Side-chain substitutions in a minibinder for putative xanthine dehydrogenase subunit A

The target is putative xanthine dehydrogenase subunit A: MPSKFLDEARDPLIIAEGWMKDGKDVAIATVVETWGSAPRPVGSHLVIDAEGTFHGSVSGGCVEGAVISEALDVIGSGQPKMLEFGVADETAWQVGLSCGGRIRVYVERLG

The starting binder has 73 residues: SFRARKRKEFNQLLANIKSYVRFFKRIGHKPKKLAQLFIEMMQKFHREVDPEDEELLQEVDDLIALLKRVRAQ

A model of the two together, with the target as the first chain:
């Protein structure tokens, strides 16, 4: 396939739909609240399959690894999670946003 | 300007939320909790809009109404 065509199909939601069509277990992480100089706006998303393959972004590379790890748990349990990253000290999953700001991310299994 | 910045923020939020709504319909996923979270965020956004920017306030209210219908599915 032409590479131009593949570039136009970079929508993580289209990718996740394809994964589900292939029978994969998939989670989506969505930025639902931001404070300060958060790297990505509300509505930003990251889609993750059970092997840890992902597309999209919630923090511009700052905490994607932590989000992916939690998404694998969500795929396994089916229980959604609310995550917070940044200067908040109430969450055990906080890695700290070296990019600045604070975000709240909702992670849920699709399907 | 403040109004222009808020308009740009809203347009991005609207586009993102509409993409989610279409996607969830296509895959048969009922996003009750996510819809509620977006409602809460849009209510906060409403409080940040210039109270004299009646067009933007109406559009925010329309999006909240859409999300309430999505939540109720």

Every structure and outcome here is a computed prediction, with no binding measurements behind it.

1. Should we worry about changing His29 to Asn, when this binder loop residue hydrogen-bonds to target Glu108 and rests against Leu110? Yes, binding is predicted to worsen, so the starting design remains the reference, the best design so far. Asn29 still touches target Leu110 but loses the hydrogen bond, probably because it is too short. Binder Tyr20 also loses its hold on target Ile28 and Thr30.

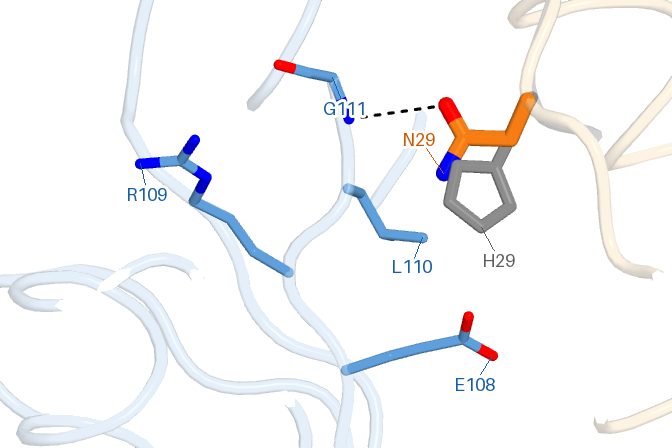
His29 to Asn, with the old side chain in gray, the new one in orange, and target residues including Glu108 and Leu110 in blue. Here and below, any dashes link polar atoms that lie close in one sampled model; only those that persist from model to model count as bonds in the text.

2. In the binder's first helix, Leu13 lies against target Val42. Does changing Leu13 to Ile raise predicted binding? It does, and this variant becomes the reference. Ile13 touches the same valine, while binder Phe38 gains contact with target Val42 and Gly43, and binder Met41 with target Glu33. Binder Tyr20 loses a hydrogen bond to target His45. The helices may settle a little differently, but the contacts at position 13 do not explain the gain.

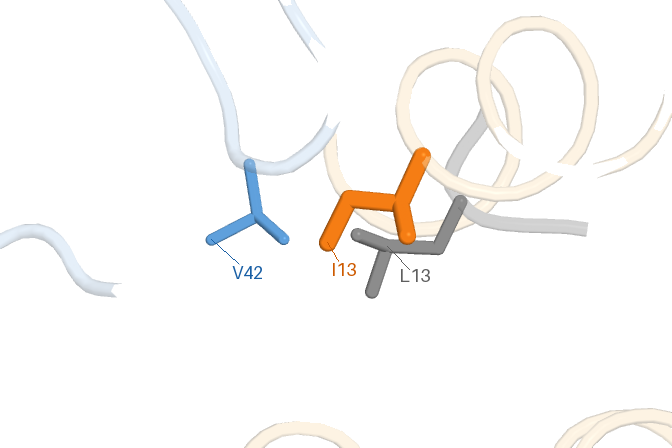
Leu13 to Ile on the binder, beside target Val42.

3. Along the binder's second helix, Leu34 touches target Thr30, Leu37 touches target Val32, Met82 and Tyr106, and Met41 touches target Glu33 and Val42. Would a variant with Leu34 to Phe, Leu37 to Lys and Met41 to Arg keep, gain or lose binding? It is expected to lose a great deal and is set aside. No reliable bound arrangement emerges. A charge on the greasy patch under Leu37 is a plausible cause, though this step cannot separate the substitutions.

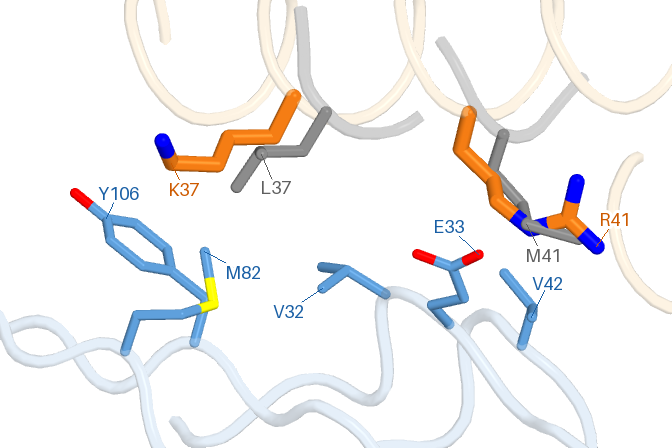
Leu37 to Lys and Met41 to Arg, with target Val32, Glu33, Val42, Met82 and Tyr106.

4. Does Leu34 to Phe alone, at the contact with target Thr30, make a poorer binder than the reference? Yes, it is predicted to be poorer, so leucine stays. Phe34 finds no stable contact with the target, which suggests that the rigid ring fits this space badly.

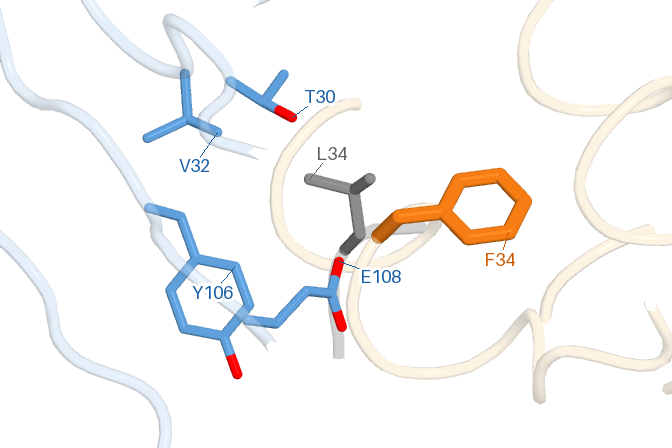
Leu34 to Phe, with target Thr30, Val32, Tyr106 and Glu108.

5. Is there reason to fear that Ile13 to Met will spoil binding where the binder meets target Val42? No, predicted binding is about the same, and the reference keeps isoleucine. Met13 reaches the same valine, so a longer, more flexible chain seems acceptable here.

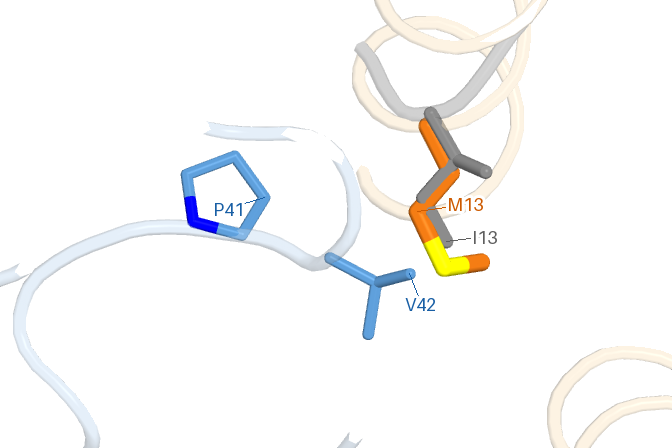
Ile13 to Met, with target Pro41 and Val42.

6. Does Ile13 to Thr, at that same contact with target Val42, improve binding? It doesn't; modelled binding is flat, and isoleucine stays again. Thr13 also touches the valine, so even a small, partly polar side chain appears to be enough.

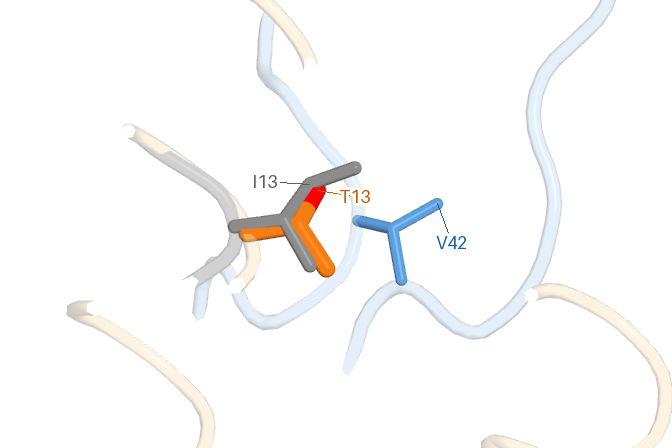
Ile13 to Thr, beside target Val42.

7. Phe23, in the binder's first helix, covers target Leu13, Ala16, Glu17 and Leu110. Should we expect Phe23 to Ala to keep, gain or lose binding? The prediction is a loss, so Phe23 is retained. Ala23 reaches only target Leu13. Binder Tyr20 and Phe24 pick up contacts nearby, but these apparently cannot replace a broad ring on a largely nonpolar surface.

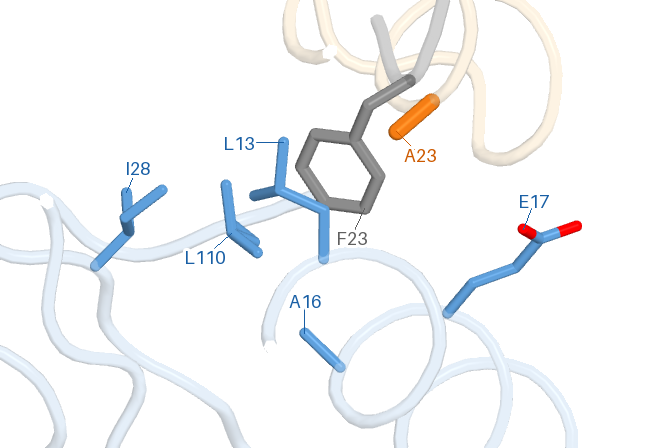
Phe23 to Ala, with target Leu13, Ala16, Glu17, Ile28 and Leu110.

8. Phe38, in the binder's second helix, sits against target Thr30, Val42 and Gly43. Is the Phe38 to Leu variant a poorer binder than the reference? No, it is predicted to be better, and it becomes the new reference. Leu38 only grazes target Val32 and Val42, while binder Leu34 now reaches target Tyr106. Removing bulk may let the neighbouring part of the helix sit more comfortably.

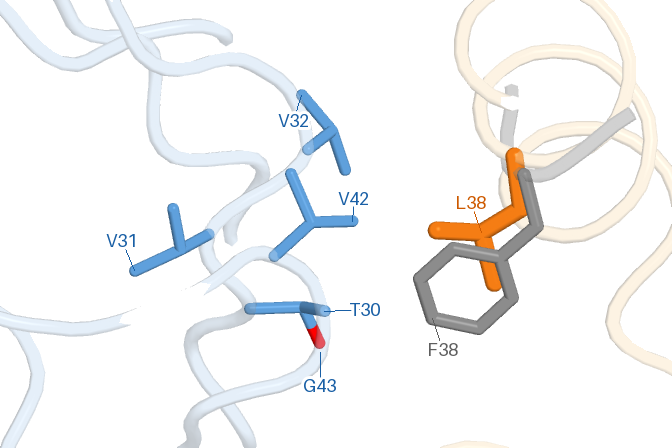
Phe38 to Leu, with target Thr30, Val32, Val42 and Gly43.

9. Binder Lys33 leans on target Tyr106, Leu37 on target Val32, Met82 and Tyr106, and Phe23 on the patch around target Ala16. Should we worry about combining Phe23 to Tyr, Lys33 to Arg and Leu37 to Arg? Yes, predicted binding falls sharply, and none is kept. Tyr23 holds only target Leu13, Arg33 just brushes target Pro80 and Tyr106, and Arg37 loses that tyrosine. Polar groups probably suit the hydrophobic sites at 23 and 37 poorly, but the blame cannot be assigned to one substitution.

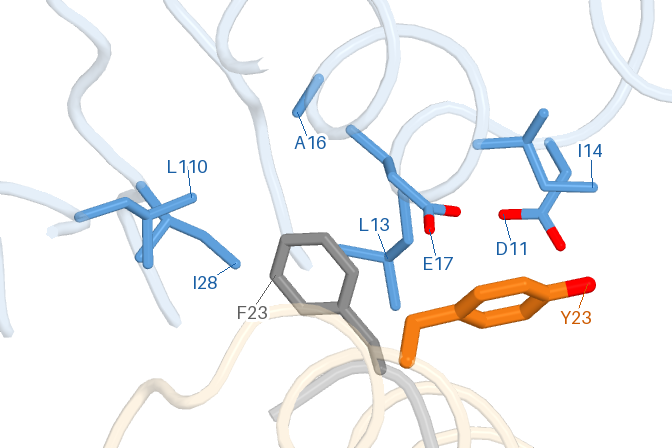
Phe23 to Tyr, with target residues including Leu13, Ala16, Glu17 and Leu110.

10. Binder Phe23 and Leu37 occupy those same patches, and Leu34 touches target Thr30 and Tyr106. Do Phe23 to Pro, Leu34 to Phe and Leu37 to Tyr together raise binding? They don't; they lower predicted binding greatly and are dropped. Pro23 touches only target Leu13, Phe34 meets target Val32 and Tyr106, and Tyr37 meets target Val32 and Met82. The binder shifts, and its Gln12 and Ile13 lose target Pro41 and Val42. Proline may distort one helix while the rings crowd the other, though their shares are unknown.

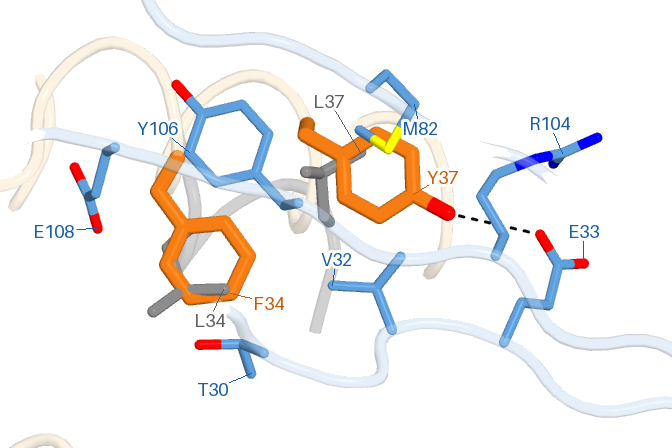
Leu34 to Phe and Leu37 to Tyr, with target residues including Thr30, Val32, Met82 and Tyr106.

11. Ser19, in the binder's first helix, makes only glancing contact with target Leu13. Would Ser19 to Tyr keep, gain or lose binding? It is expected to lose binding, so serine stays. Tyr19 hydrogen-bonds to target Asp11 and lies against Asp11, Leu13 and His45, but binder Phe23 loses target Ala16. The added contacts do not explain the loss; perhaps the new ring disturbs Phe23.

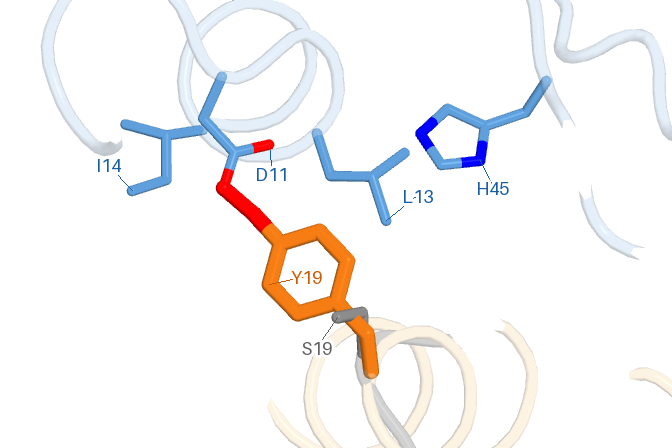
Ser19 to Tyr, with target Asp11, Leu13, Ile14 and His45.

12. Earlier in that helix, Gln12 rests on target Pro41. Does Gln12 to Glu give a poorer binder? No, the two are predicted to be equivalent, and the reference is unchanged. Glu12 keeps the proline contact, probably because it has nearly the same shape as glutamine.

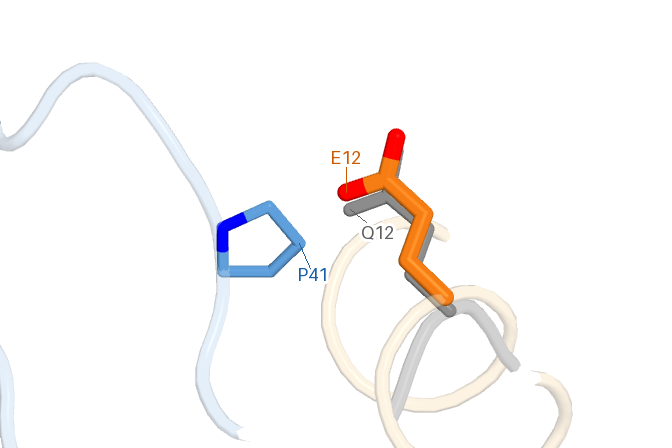
Gln12 to Glu, beside target Pro41.

13. Phe2, at the start of the binder's first helix, has no lasting contact with the target. Could Phe2 to Asn wreck binding? No, it seems to leave predicted binding alone, and it is not carried forward. Asn2 makes no lasting contact either, as expected away from the interface.

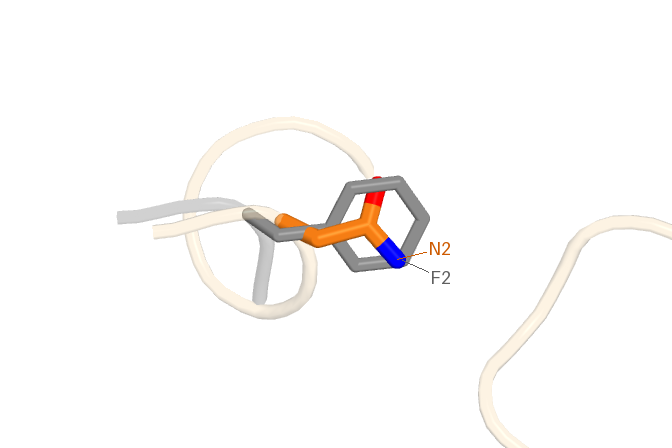
Phe2 to Asn, with no target residue near enough to draw.

14. Asn16, in the binder's first helix, hydrogen-bonds to the backbone of target Val42 and touches Gly43. Does Asn16 to Ile strengthen binding? It doesn't; computed binding weakens, and asparagine stays. Ile16 still touches the glycine, but its hydrocarbon side chain cannot make the hydrogen bond, which likely accounts for the loss. Binder Gln12 also slips off target Pro41.

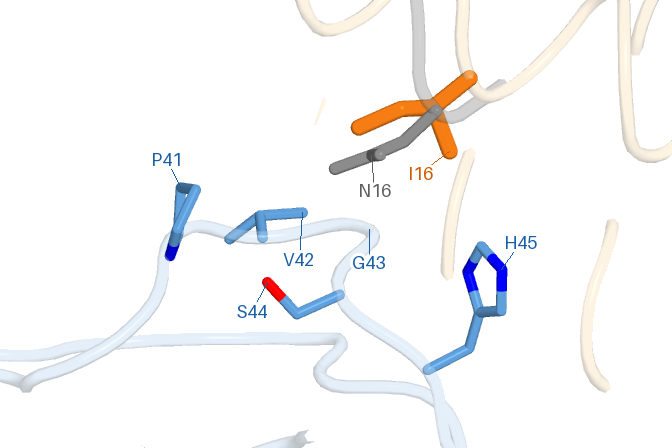
Asn16 to Ile, with target Pro41 through His45.

15. Ile27, near the end of the binder's first helix, nestles among target Glu17, Met20 and Leu110. Is Ile27 to Phe likely to keep, gain or lose binding? A large loss is predicted, and the reference stands. Phe27 touches target Glu17 and Lys21, giving up Met20 and Leu110, while binder Phe23 loses target Ala16. The ring seems too large for the hydrophobic niche that isoleucine fills.

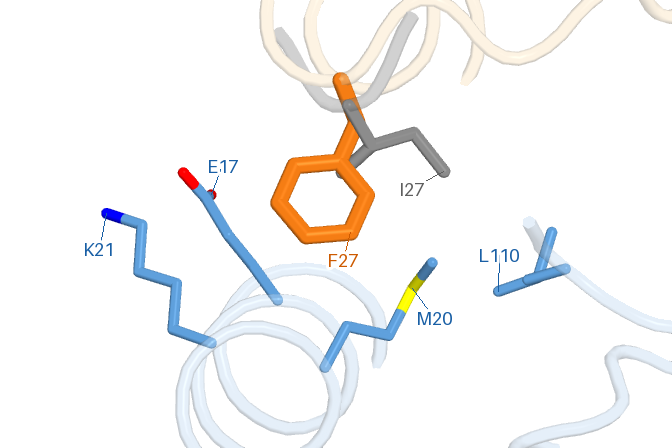
Ile27 to Phe, with target Glu17, Met20, Lys21 and Leu110.

16. Back in the binder's loop, His29 bonds to target Glu108 and touches Leu110. Is the His29 to Tyr variant a poorer binder than the reference? No, it is modelled as equivalent, and histidine stays. Tyr29 lies against both target residues and preserves the hydrogen bond. Set beside the asparagine in step 1, this suggests that reaching the glutamate is what matters.

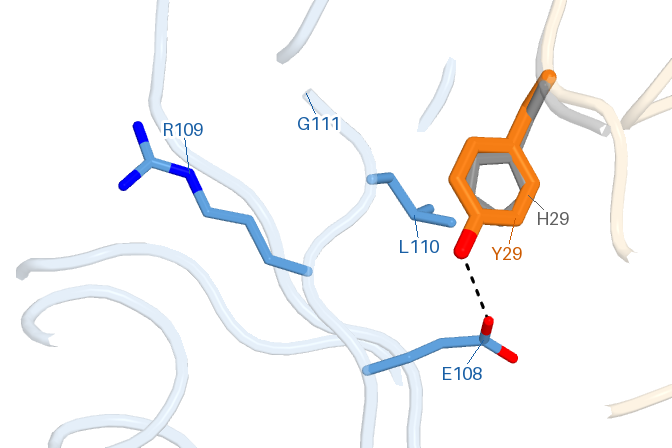
His29 to Tyr, with target Glu108, Arg109, Leu110 and Gly111.

17. Binder Tyr20 touches target Leu13, Ile28, Thr30 and His45, with a hydrogen bond to Thr30. Binder Lys33 touches target Tyr106, and Met41 touches target Glu33 and Val42. Should we worry about making Tyr20 to Leu, Lys33 to Thr and Met41 to Ala together? No, they are predicted to enhance binding, and all three enter the reference. Leu20 meets target Leu13, Gly43 and His45, Thr33 keeps the tyrosine, and Ala41 keeps the valine. Binder Met42 now reaches target Val42, and binder Lys44 hydrogen-bonds to the backbone of target Thr34. Smaller side chains may allow a closer approach, though none can be credited individually.

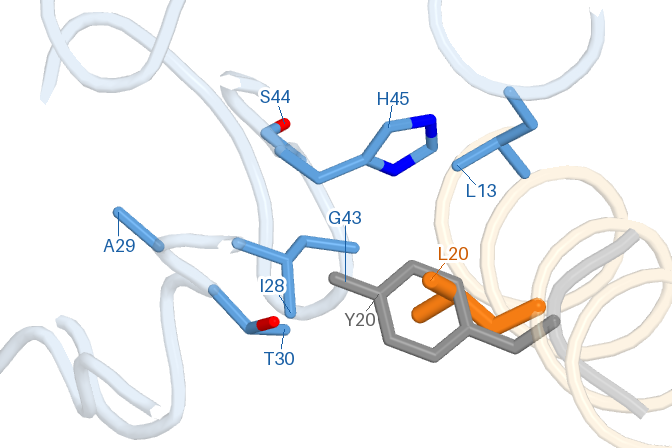
Tyr20 to Leu, with target residues including Leu13, Ile28, Thr30, Gly43 and His45.

18. Binder Leu34 still rests on target Thr30 and Tyr106. Does Leu34 to Gly raise binding? It doesn't; predicted binding is about level, so leucine stays. Gly34 only skims the tyrosine, while binder Leu38 settles against target Val32, which may make up for the missing side chain.

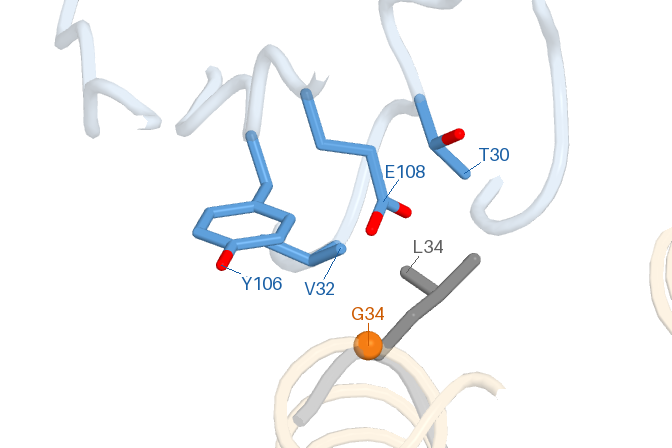
Leu34 to Gly, with target Thr30, Val32, Tyr106 and Glu108.

The best design overall comes from step 17 and carries Leu13 to Ile, Tyr20 to Leu, Lys33 to Thr, Phe38 to Leu and Met41 to Ala. It is predicted to bind far better than the starting design, and its interface is modelled with confidence.

Its sequence is: SFRARKRKEFNQILANIKSLVRFFKRIGHKPKTLAQLLIEAMQKFHREVDPEDEELLQEVDDLIALLKRVRAQ

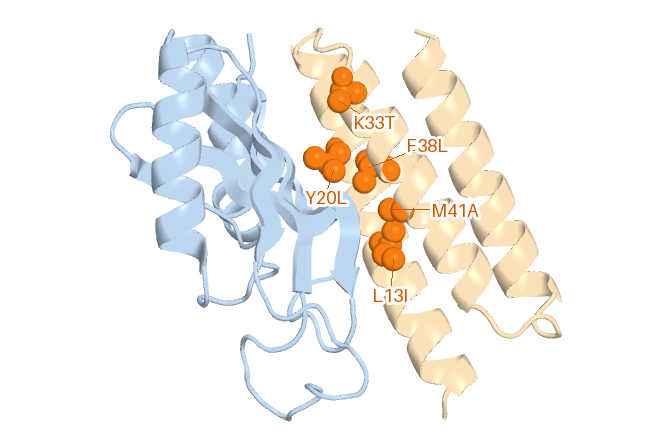
The whole final complex, with the target in pale blue, the binder in pale orange, and side chains that differ from the start as orange spheres.

So what does this target want? The predictions favor hydrophobic side chains of well-matched size on the binder's first helix: phenylalanine at 23 over target Leu13, Ala16 and Leu110, and a compact aliphatic residue such as isoleucine at 27 against target Met20 and Leu110. On the second helix they appear to favor leucine at 37, over target Val32, Met82 and Tyr106, although its replacements appear only in combinations.

They also favor hydrogen-bonding side chains at binder positions 16 and 29: asparagine for the backbone of target Val42, and histidine or tyrosine for target Glu108. Salt bridges from binder Arg26 to target Glu17 and from binder Lys44 to target Glu33 are present in the starting and final models, but no step tests them.

Elsewhere, the predictions lean toward modest size, with leucine at binder position 38 and the set of Leu20, Thr33 and Ala41. Position 13 does about equally well with isoleucine, methionine or threonine, while 2 tolerates asparagine, 12 glutamate and 34 even glycine. They argue against aromatic bulk at 19, 27, 34 and 38, against stripping the ring from 23, and against giving up the hydrogen bonds at 16 and 29. More tentatively, they also argue against a positive charge at 37.